Designing a minibinder against peptidylprolyl isomerase

The target is a peptidylprolyl isomerase with this sequence: MSAQLEKKVLTPGDGVTKPQAGKKVTVHYDGRFPDGKQFDSSRSRGKPFQFTLGAGEVIKGWDQGVATMTLGEKALFTIPYQLAYGERGYPPVIPPKATLVFEVELLAV

The binder starts from this sequence: RPPPKMEKLPVSLMEGLLDRMAAAIAAGDTREAEEIRDALRQMLDQAGETYPQDSDYKALKAEWERLVKALQ

The two are predicted to dock like this:
């Protein structure tokens, strides 16, 4: 059975302005474990995060998930560990085999 | 073609931790600063096993080292 990203739209985007592979995107995000404990947030720092979509600059679940959004969208992604930090994780912050839940807002494309 | 370094290197997470460490130092919260210092040491050790020449890794490690020095 393949590990699959789950997505829930929280706030619709404009439905038309899509991010493009190979281009920079800007997001706000909140990262939590399934029990709700936060491990990271760009909002807490007041500092949006920018990356090149589809370039492997972020975990696979982000490259897959953000590619499905439109400008202004806020979505909740549940990312199995195979699409995140894998069997090793990144202790002490990300444990082995951690499923991660990210709320992502697409701010610019 | 270089391997996808960012797939497994948590740049945004480490940047966030560095920001929190800097804020803890500025606030005089030594316990929090030391906890974050130790967490980042472990993460950077792991990143360095795979990406010792990666420019993002080097930048994260250099900033961590600067903050460690500022702490003690």
């Amino acid at each position: 059975m393949s590990a699959q990203l789950e997505k829930k739209v929280l706030t619709p985007g404009d439905g038309v302005t899509k991010p493009q592979a190979g281009k920079k995107v800007t997001v706000h995000y909140d990262g939590r474990f399934p029990d709700g404990k936060q491990f990271d947030s760009s909002r807490s720092r007041g500092k949006p995060f920018q990356f090149t979509l589809g370039a492997g600059e972020v975990i696979k679940g982000w490259d897959q998930g953000v590619a499905t959004m439109t400008l202004g969208e806020k979505a909740l992604f549940t990312i199995p560990y195979q699409l995140a930090y894998g069997e090793r994780g990144y202790p002490p912050v990300i444990p082995p085999k951690a499923t991660l839940v990210f709320e992502v807002e697409l701010l610019a494309v | 073609r270089p391997p996808p370094k960012m797939e497994k290197l948590p740049v945004s997470l480490m940047e966030g931790l560095l920001d929190r460490m800097a804020a803890a130092i500025a606030a005089g919260d030594t316990r929090e600063a030391e906890e974050i210092r130790d967490a980042l040491r472990q993460m950077l050790d792991q990143a360095g096993e795979t990406y010792p020449q990666d420019s993002d890794y080097k930048a994260l490690k250099a900033e961590w080292e600067r903050l460690v020095k500022a702490l003690q």

Every structure and binding outcome described here is computed rather than measured.

Does L9Y leave the binder's affinity intact? No, predicted affinity drops. In the starting design, L9 sits in the binder's first helix and only grazes target Y90. With tyrosine there, the binder cannot be placed on the target with any certainty. The larger, more polar ring may be hard to accommodate, but there are no reliable contacts to show why. The starting design remains the parent, meaning the best design so far, on which the next substitution is made.

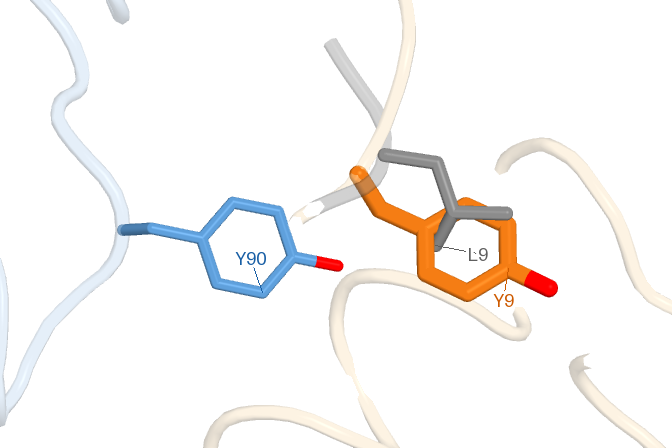
L9Y is shown near target Y90, with the old side chain in gray, the new one in orange and the target in blue. Here and below, any dashes link polar atoms that lie close in one sampled model; a bond that most other predictions lack is treated as absent in the text.

How does G16Y look for binding? Poor, as modelled binding deteriorates. Binder G16, also in the first helix, lies just within reach of target D40 and R45, and the tyrosine variant again has no dependable placement. Glycine takes up almost no room, so a bulky ring here plausibly keeps the helix from approaching the target.

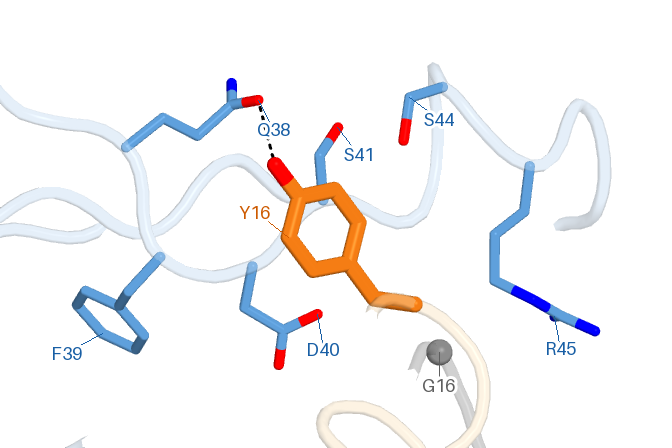
G16Y is shown with target Q38, F39, D40, S41, S44 and R45.

Is E7D bad news for binding? No, it is very good news: predicted binding rises sharply. In the loop before the first helix, binder E7 rests against target K60 and forms a salt bridge with it. Aspartate keeps the charge but is one carbon shorter, and it lies against target E57 instead as the whole binder shifts. Binder K8 gains contact with target F49 and F51, and its backbone hydrogen-bonds to that of E57. Meanwhile, binder D19 eases away from target R45, and binder A47 from target Y90. The benefit probably comes from this new seating more than from any single contact of the aspartate. The E7D design becomes the parent.

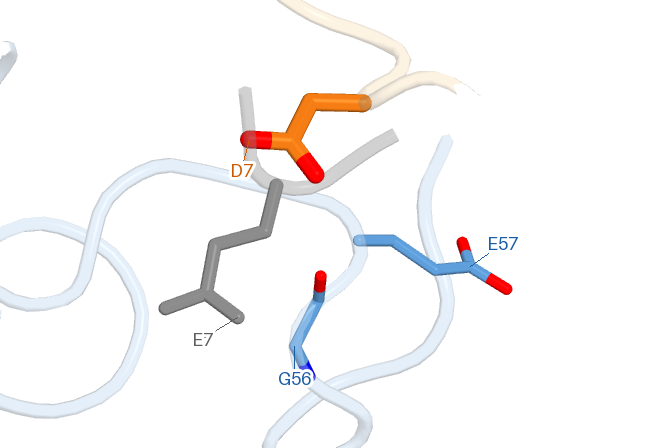
E7D is shown beside target G56 and E57, with the old binder laid onto the new pose.

If this parent carried S12E, would it hold the target more firmly? No, it is predicted to hold far less firmly. Binder S12, in the first helix, hydrogen-bonds to target Y29 and R45 and touches F49. Glutamate keeps only the F49 contact, and the binder shifts again. Binder D19 returns to target R45, but binder D7 leaves target E57 and binder K8 leaves target F49 and F51. In this parent, the longer, charged side chain seems to undo much of the seating just acquired, and the substitution is dropped.

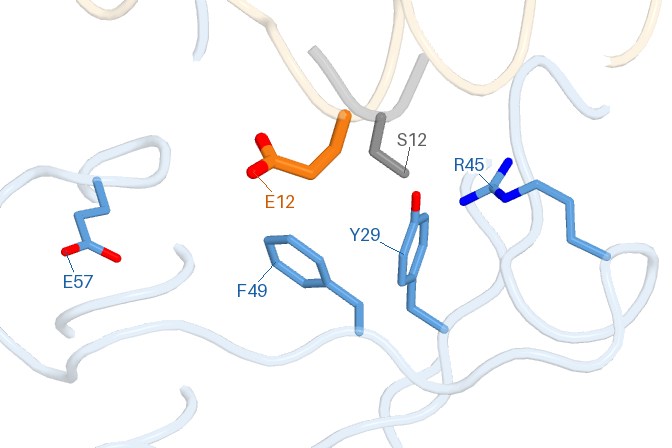
S12E is shown among target Y29, R45, F49 and E57.

Does P10L leave affinity where it was? No, computed affinity actually increases. Binder P10, early in the first helix, lies against target Y85 and Y90. Leucine keeps both contacts and adds a backbone hydrogen bond to Y85, which makes chemical sense because it has the amide hydrogen that proline lacks. Nearby, binder D7 trades target E57 for V58 and gains hydrogen bonds to Y85 and the backbone of I59, while binder K8 loses target F51. A flexible hydrophobic side chain may let this whole segment settle better against the tyrosines. The parent now carries E7D and P10L.

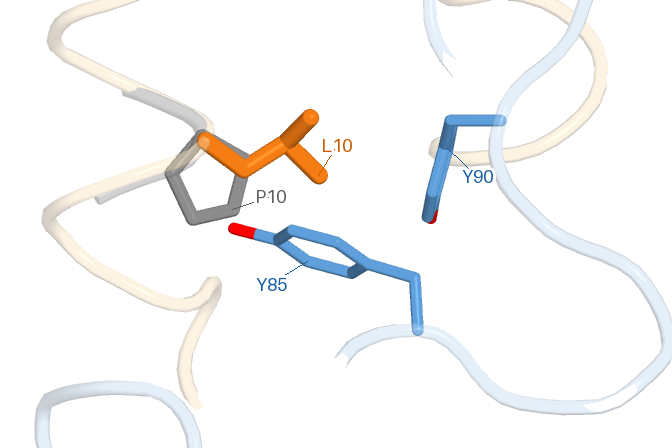
P10L is shown against target Y85 and Y90.

What is the outlook for D7M? Unremarkable, with predicted binding about the same. Binder D7 touches target V58 and Y85 and hydrogen-bonds to Y85 and the I59 backbone. Methionine gives up those bonds and lies along target E57, V58, I59 and Y85. Binder L9 gains a backbone hydrogen bond with target E57, while binder L10 loses its bond to Y85 and binder L13 loses target V93. Broader packing may offset the lost polar contacts, and the parent keeps D7.

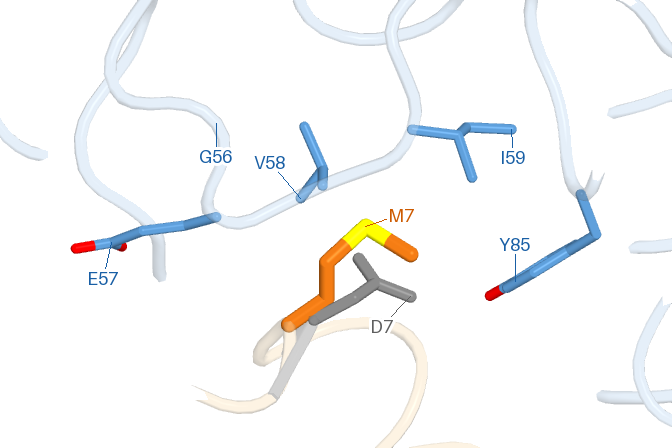
D7M is shown with target G56, E57, V58, I59 and Y85.

Does L9H spell trouble for binding? Yes, modelled binding suffers. In the current parent, binder L9 occupies a hydrophobic pocket lined by target Y29, F49, V58, I59 and W62, quite unlike its surroundings at the start. Histidine keeps F49, V58 and W62 but loses Y29 and I59. Its neighbors loosen too: binder L10 stops packing against target Y85, and binder D7 and S12 lose their hydrogen bonds to target I59 and Y29, respectively. New contacts from binder K8 to target F51 and from binder M43 to target P92 do not make up the difference. A flat, polar ring probably suits this greasy pocket less well than leucine does.

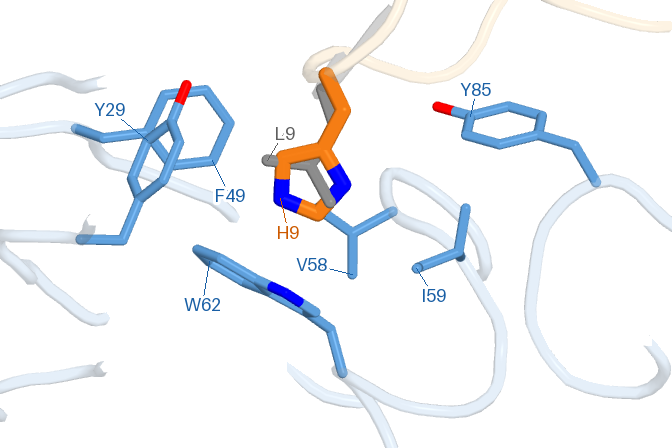
L9H is shown among target Y29, F49, V58, I59, W62 and Y85.

Would the binder grip more tightly with S12Q? No, it is expected to grip about as tightly as before. Glutamine retains serine's hydrogen bond to target R45 and its contact with F49, but loses the bond to Y29. That bond therefore appears dispensable in this parent, which stays as it is.

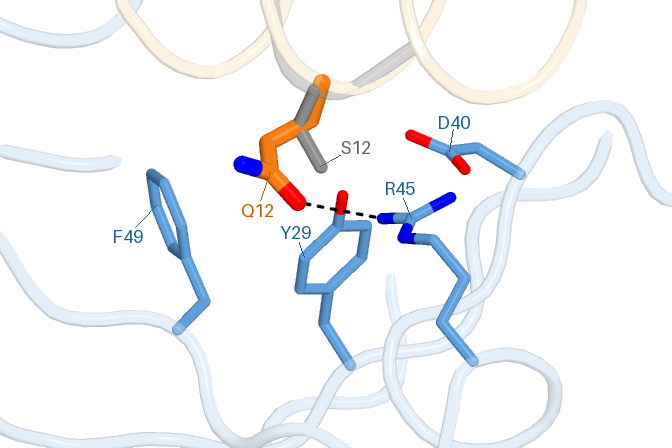
S12Q is shown with target Y29, D40, R45 and F49.

Does S12E, made now on the parent that includes P10L, preserve affinity? Yes, predicted affinity is intact. Glutamate replaces serine's hydrogen bonds to target Y29 and R45 with a salt bridge to R45, and it still touches F49. This time the binder stays in place. The same substitution is very costly in the earlier step, and the two parents differ only by P10L, so leucine may steady the helix enough to accommodate glutamate. A result on one parent need not transfer to the next. With no clear gain, S12 stays.

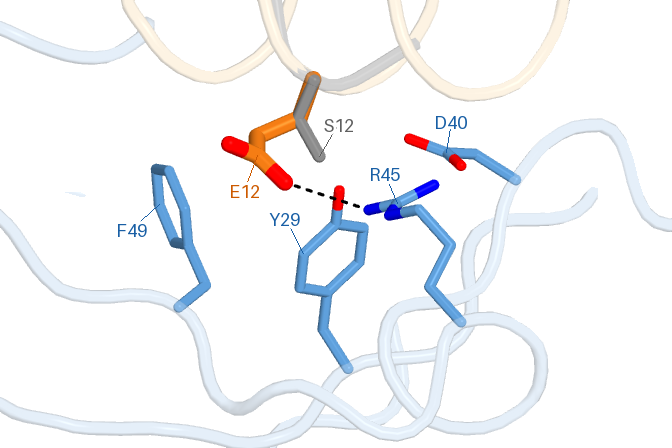
S12E is shown on the parent carrying P10L, with target Y29, D40, R45 and F49.

How does binding fare with L9F? Poorly, as computed binding weakens. Phenylalanine touches all of leucine's partners, target Y29, F49, V58, I59 and W62, and reaches F102 as well. Binder M43 also gains target P92. However, binder L10 loses both its packing and its hydrogen bond with target Y85, and binder D7 loses its bond to target I59. The larger ring seems to fit at its neighbors' expense, so reaching more of a pocket does not necessarily improve the interface.

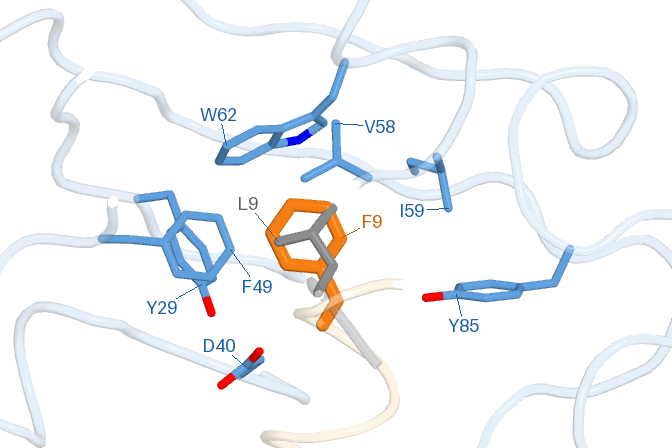
L9F is shown among target Y29, D40, F49, V58, I59, W62 and Y85.

Is L10K bad news for the interaction? Yes, predicted binding falls. Lysine still lies against target Y85 and Y90, but the backbone hydrogen bond to Y85 disappears. Binder D7 loses its bond to target I59, binder L13 loses target I94, and binder Q42 loses target P91. In exchange, binder K8 reaches target F51, and binder M43 gains contact with target P92 and a backbone hydrogen bond to Y90. A likely reading is that a charged side chain suits this aromatic surface less well than leucine and disturbs the packing around it. The parent keeps L10.

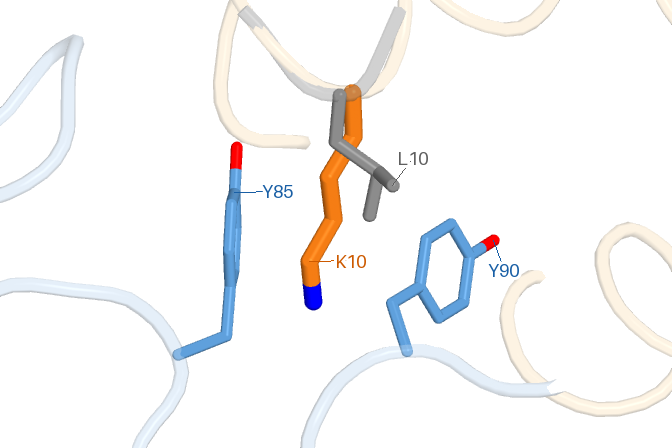
L10K is shown against target Y85 and Y90.

With E49N, would the binder hold on more firmly? No, its modelled hold is much the same. Binder E49, in the second helix, forms a salt bridge with target R88, whereas the shorter, neutral asparagine makes no lasting contact. The bridge apparently contributes little, as is common when water competes for both charges.

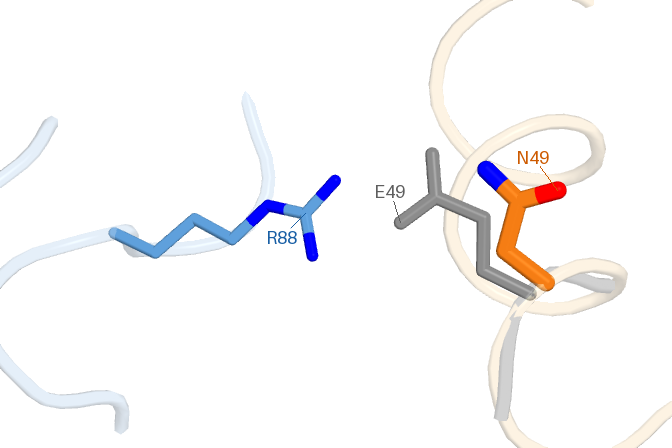
E49N is shown near target R88.

Is affinity preserved with Q42M? Yes, it is predicted to be essentially unchanged. Binder Q42, in the second helix, leans on target P91 and P92, and methionine does the same. The two side chains are similar in length, and the proline rings seem to need only a surface to rest against. The parent keeps Q42.

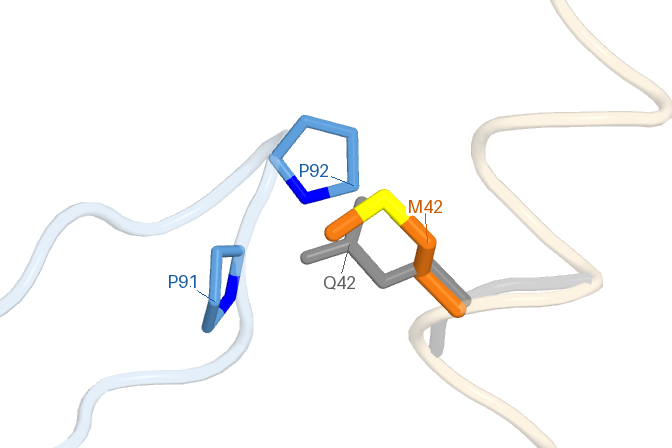
Q42M is shown beside target P91 and P92.

How does D7S look for binding? Uneventful, with computed binding about level. Serine loses aspartate's hydrogen bonds and only brushes target E57, V58, I59 and Y85. Binder L9 gains target F102, while binder L10 loses its bond to target Y85 and binder M14 loses target Y90. The contacts do not readily explain why these losses cost so little. Together with D7M, this step suggests that aspartate is not essential at binder position 7 in this parent, though it is retained.

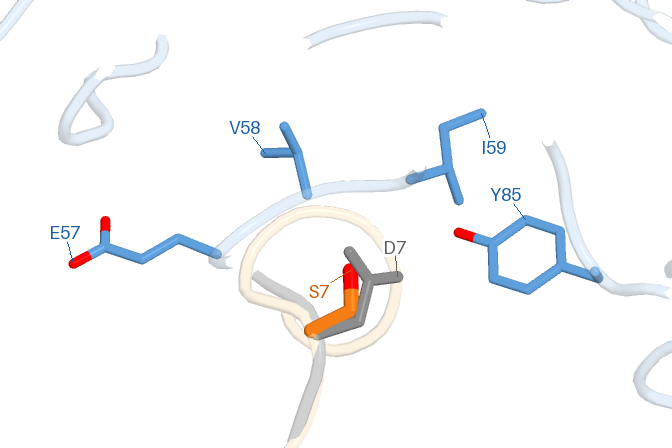
D7S is shown with target E57, V58, I59 and Y85.

Does E32A do binding any harm? No, the prediction is neutral. Binder position 32 lies in the second helix, and neither glutamate nor alanine makes a persistent contact with the target there. Removing the charge has little to act on at the interface, and the parent is unchanged.

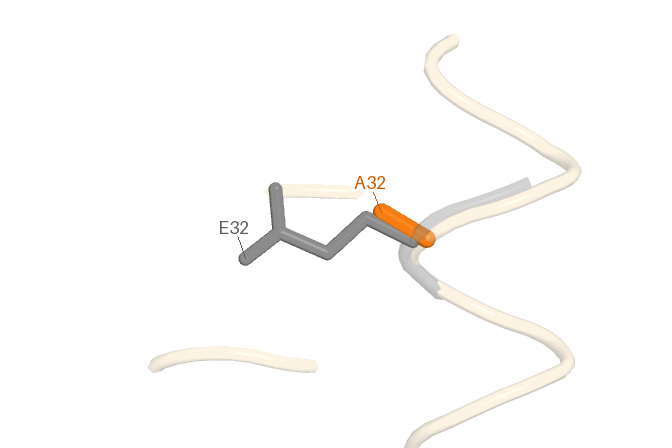
E32A is shown with no target residue close enough to be drawn.

Would D19L give the binder a firmer hold? No, the expected hold is about the same. Binder D19, in the first helix, only skims target R45 in this parent, while leucine rests against it more fully. A hydrophobic side chain can lie along the carbon stem of an arginine, but this contact seems to be worth no more than the nearby negative charge it replaces. D19 stays.

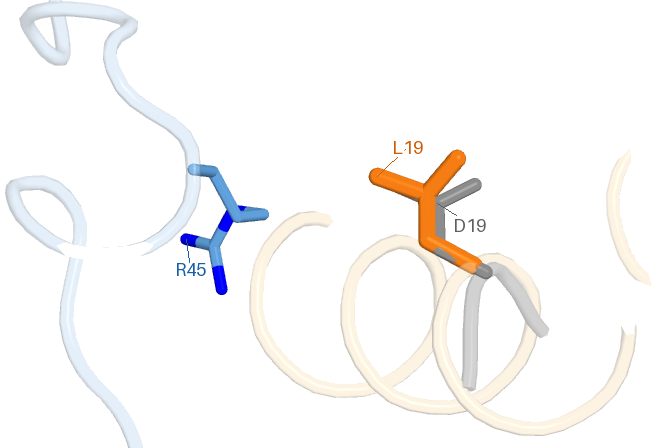
D19L is shown next to target R45.

Does K8R leave affinity intact? Yes, predicted affinity holds steady. Binder K8, at the start of the first helix, touches target F49 and E57 and shares a backbone hydrogen bond with E57. Arginine keeps all of this and adds a salt bridge to E57 and a hydrogen bond to the backbone of target Q50, while binder D7 loses its bond to target I59. The changes may cancel, or these polar contacts may simply matter little. The substitution is not carried forward.

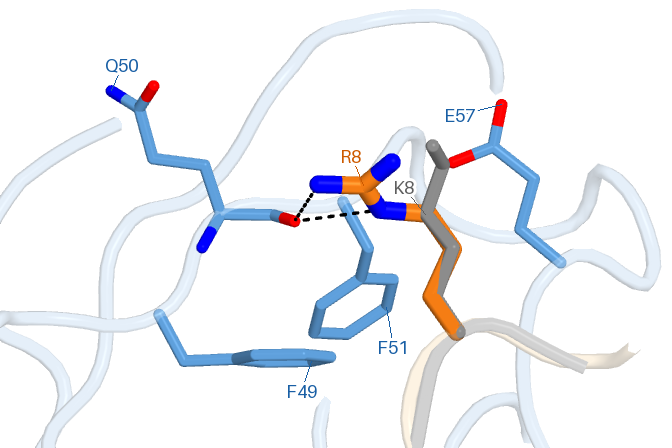
K8R is shown with target F49, Q50, F51 and E57.

The best design overall carries E7D and P10L. It is predicted to bind far better than the starting design, and its interface is modelled with confidence.

Its sequence is: RPPPKMDKLLVSLMEGLLDRMAAAIAAGDTREAEEIRDALRQMLDQAGETYPQDSDYKALKAEWERLVKALQ

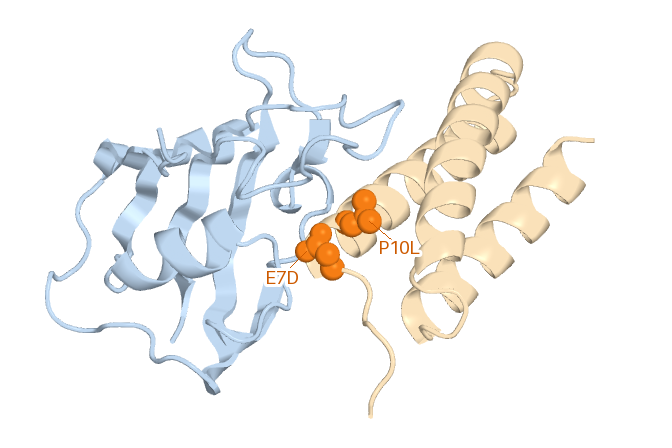
The whole final complex is shown with the target in pale blue, the binder in pale orange and the side chains changed by E7D and P10L as orange spheres.

So what does this target want from a binder? The predictions favor a helix that begins with well-fitted hydrophobic side chains. At binder position 9, leucine suits the pocket of target Y29, F49, V58, I59 and W62 better than histidine or phenylalanine. At binder position 10, leucine suits target Y85 and Y90 better than proline or lysine. Its packing may matter more than its backbone hydrogen bond, which D7M and D7S both lose without clear cost.

Around this core, binder L13 lies against target F39, D40, V93 and I94, and binder M14 against target Y90. Binder A39, Q42, M43, Q46 and A47 cover the target loop from R88 to V93. Of these supporting positions only 42 is varied, and it accepts methionine, so the needs of the others remain open.

At binder position 7, the predictions strongly favor aspartate over the starting glutamate, apparently through a change in seating, although methionine and serine do about as well once L10 is present. In that same setting, binder position 12 accepts serine, glutamine or glutamate facing target R45, and binder position 8 accepts lysine or arginine. Adding or removing salt bridges around the core makes little predicted difference. What the predictions disfavor is a ring at binder position 9, proline or lysine at 10, glutamate at 12 while P10 remains, and, at least in the starting design, tyrosine in place of G16.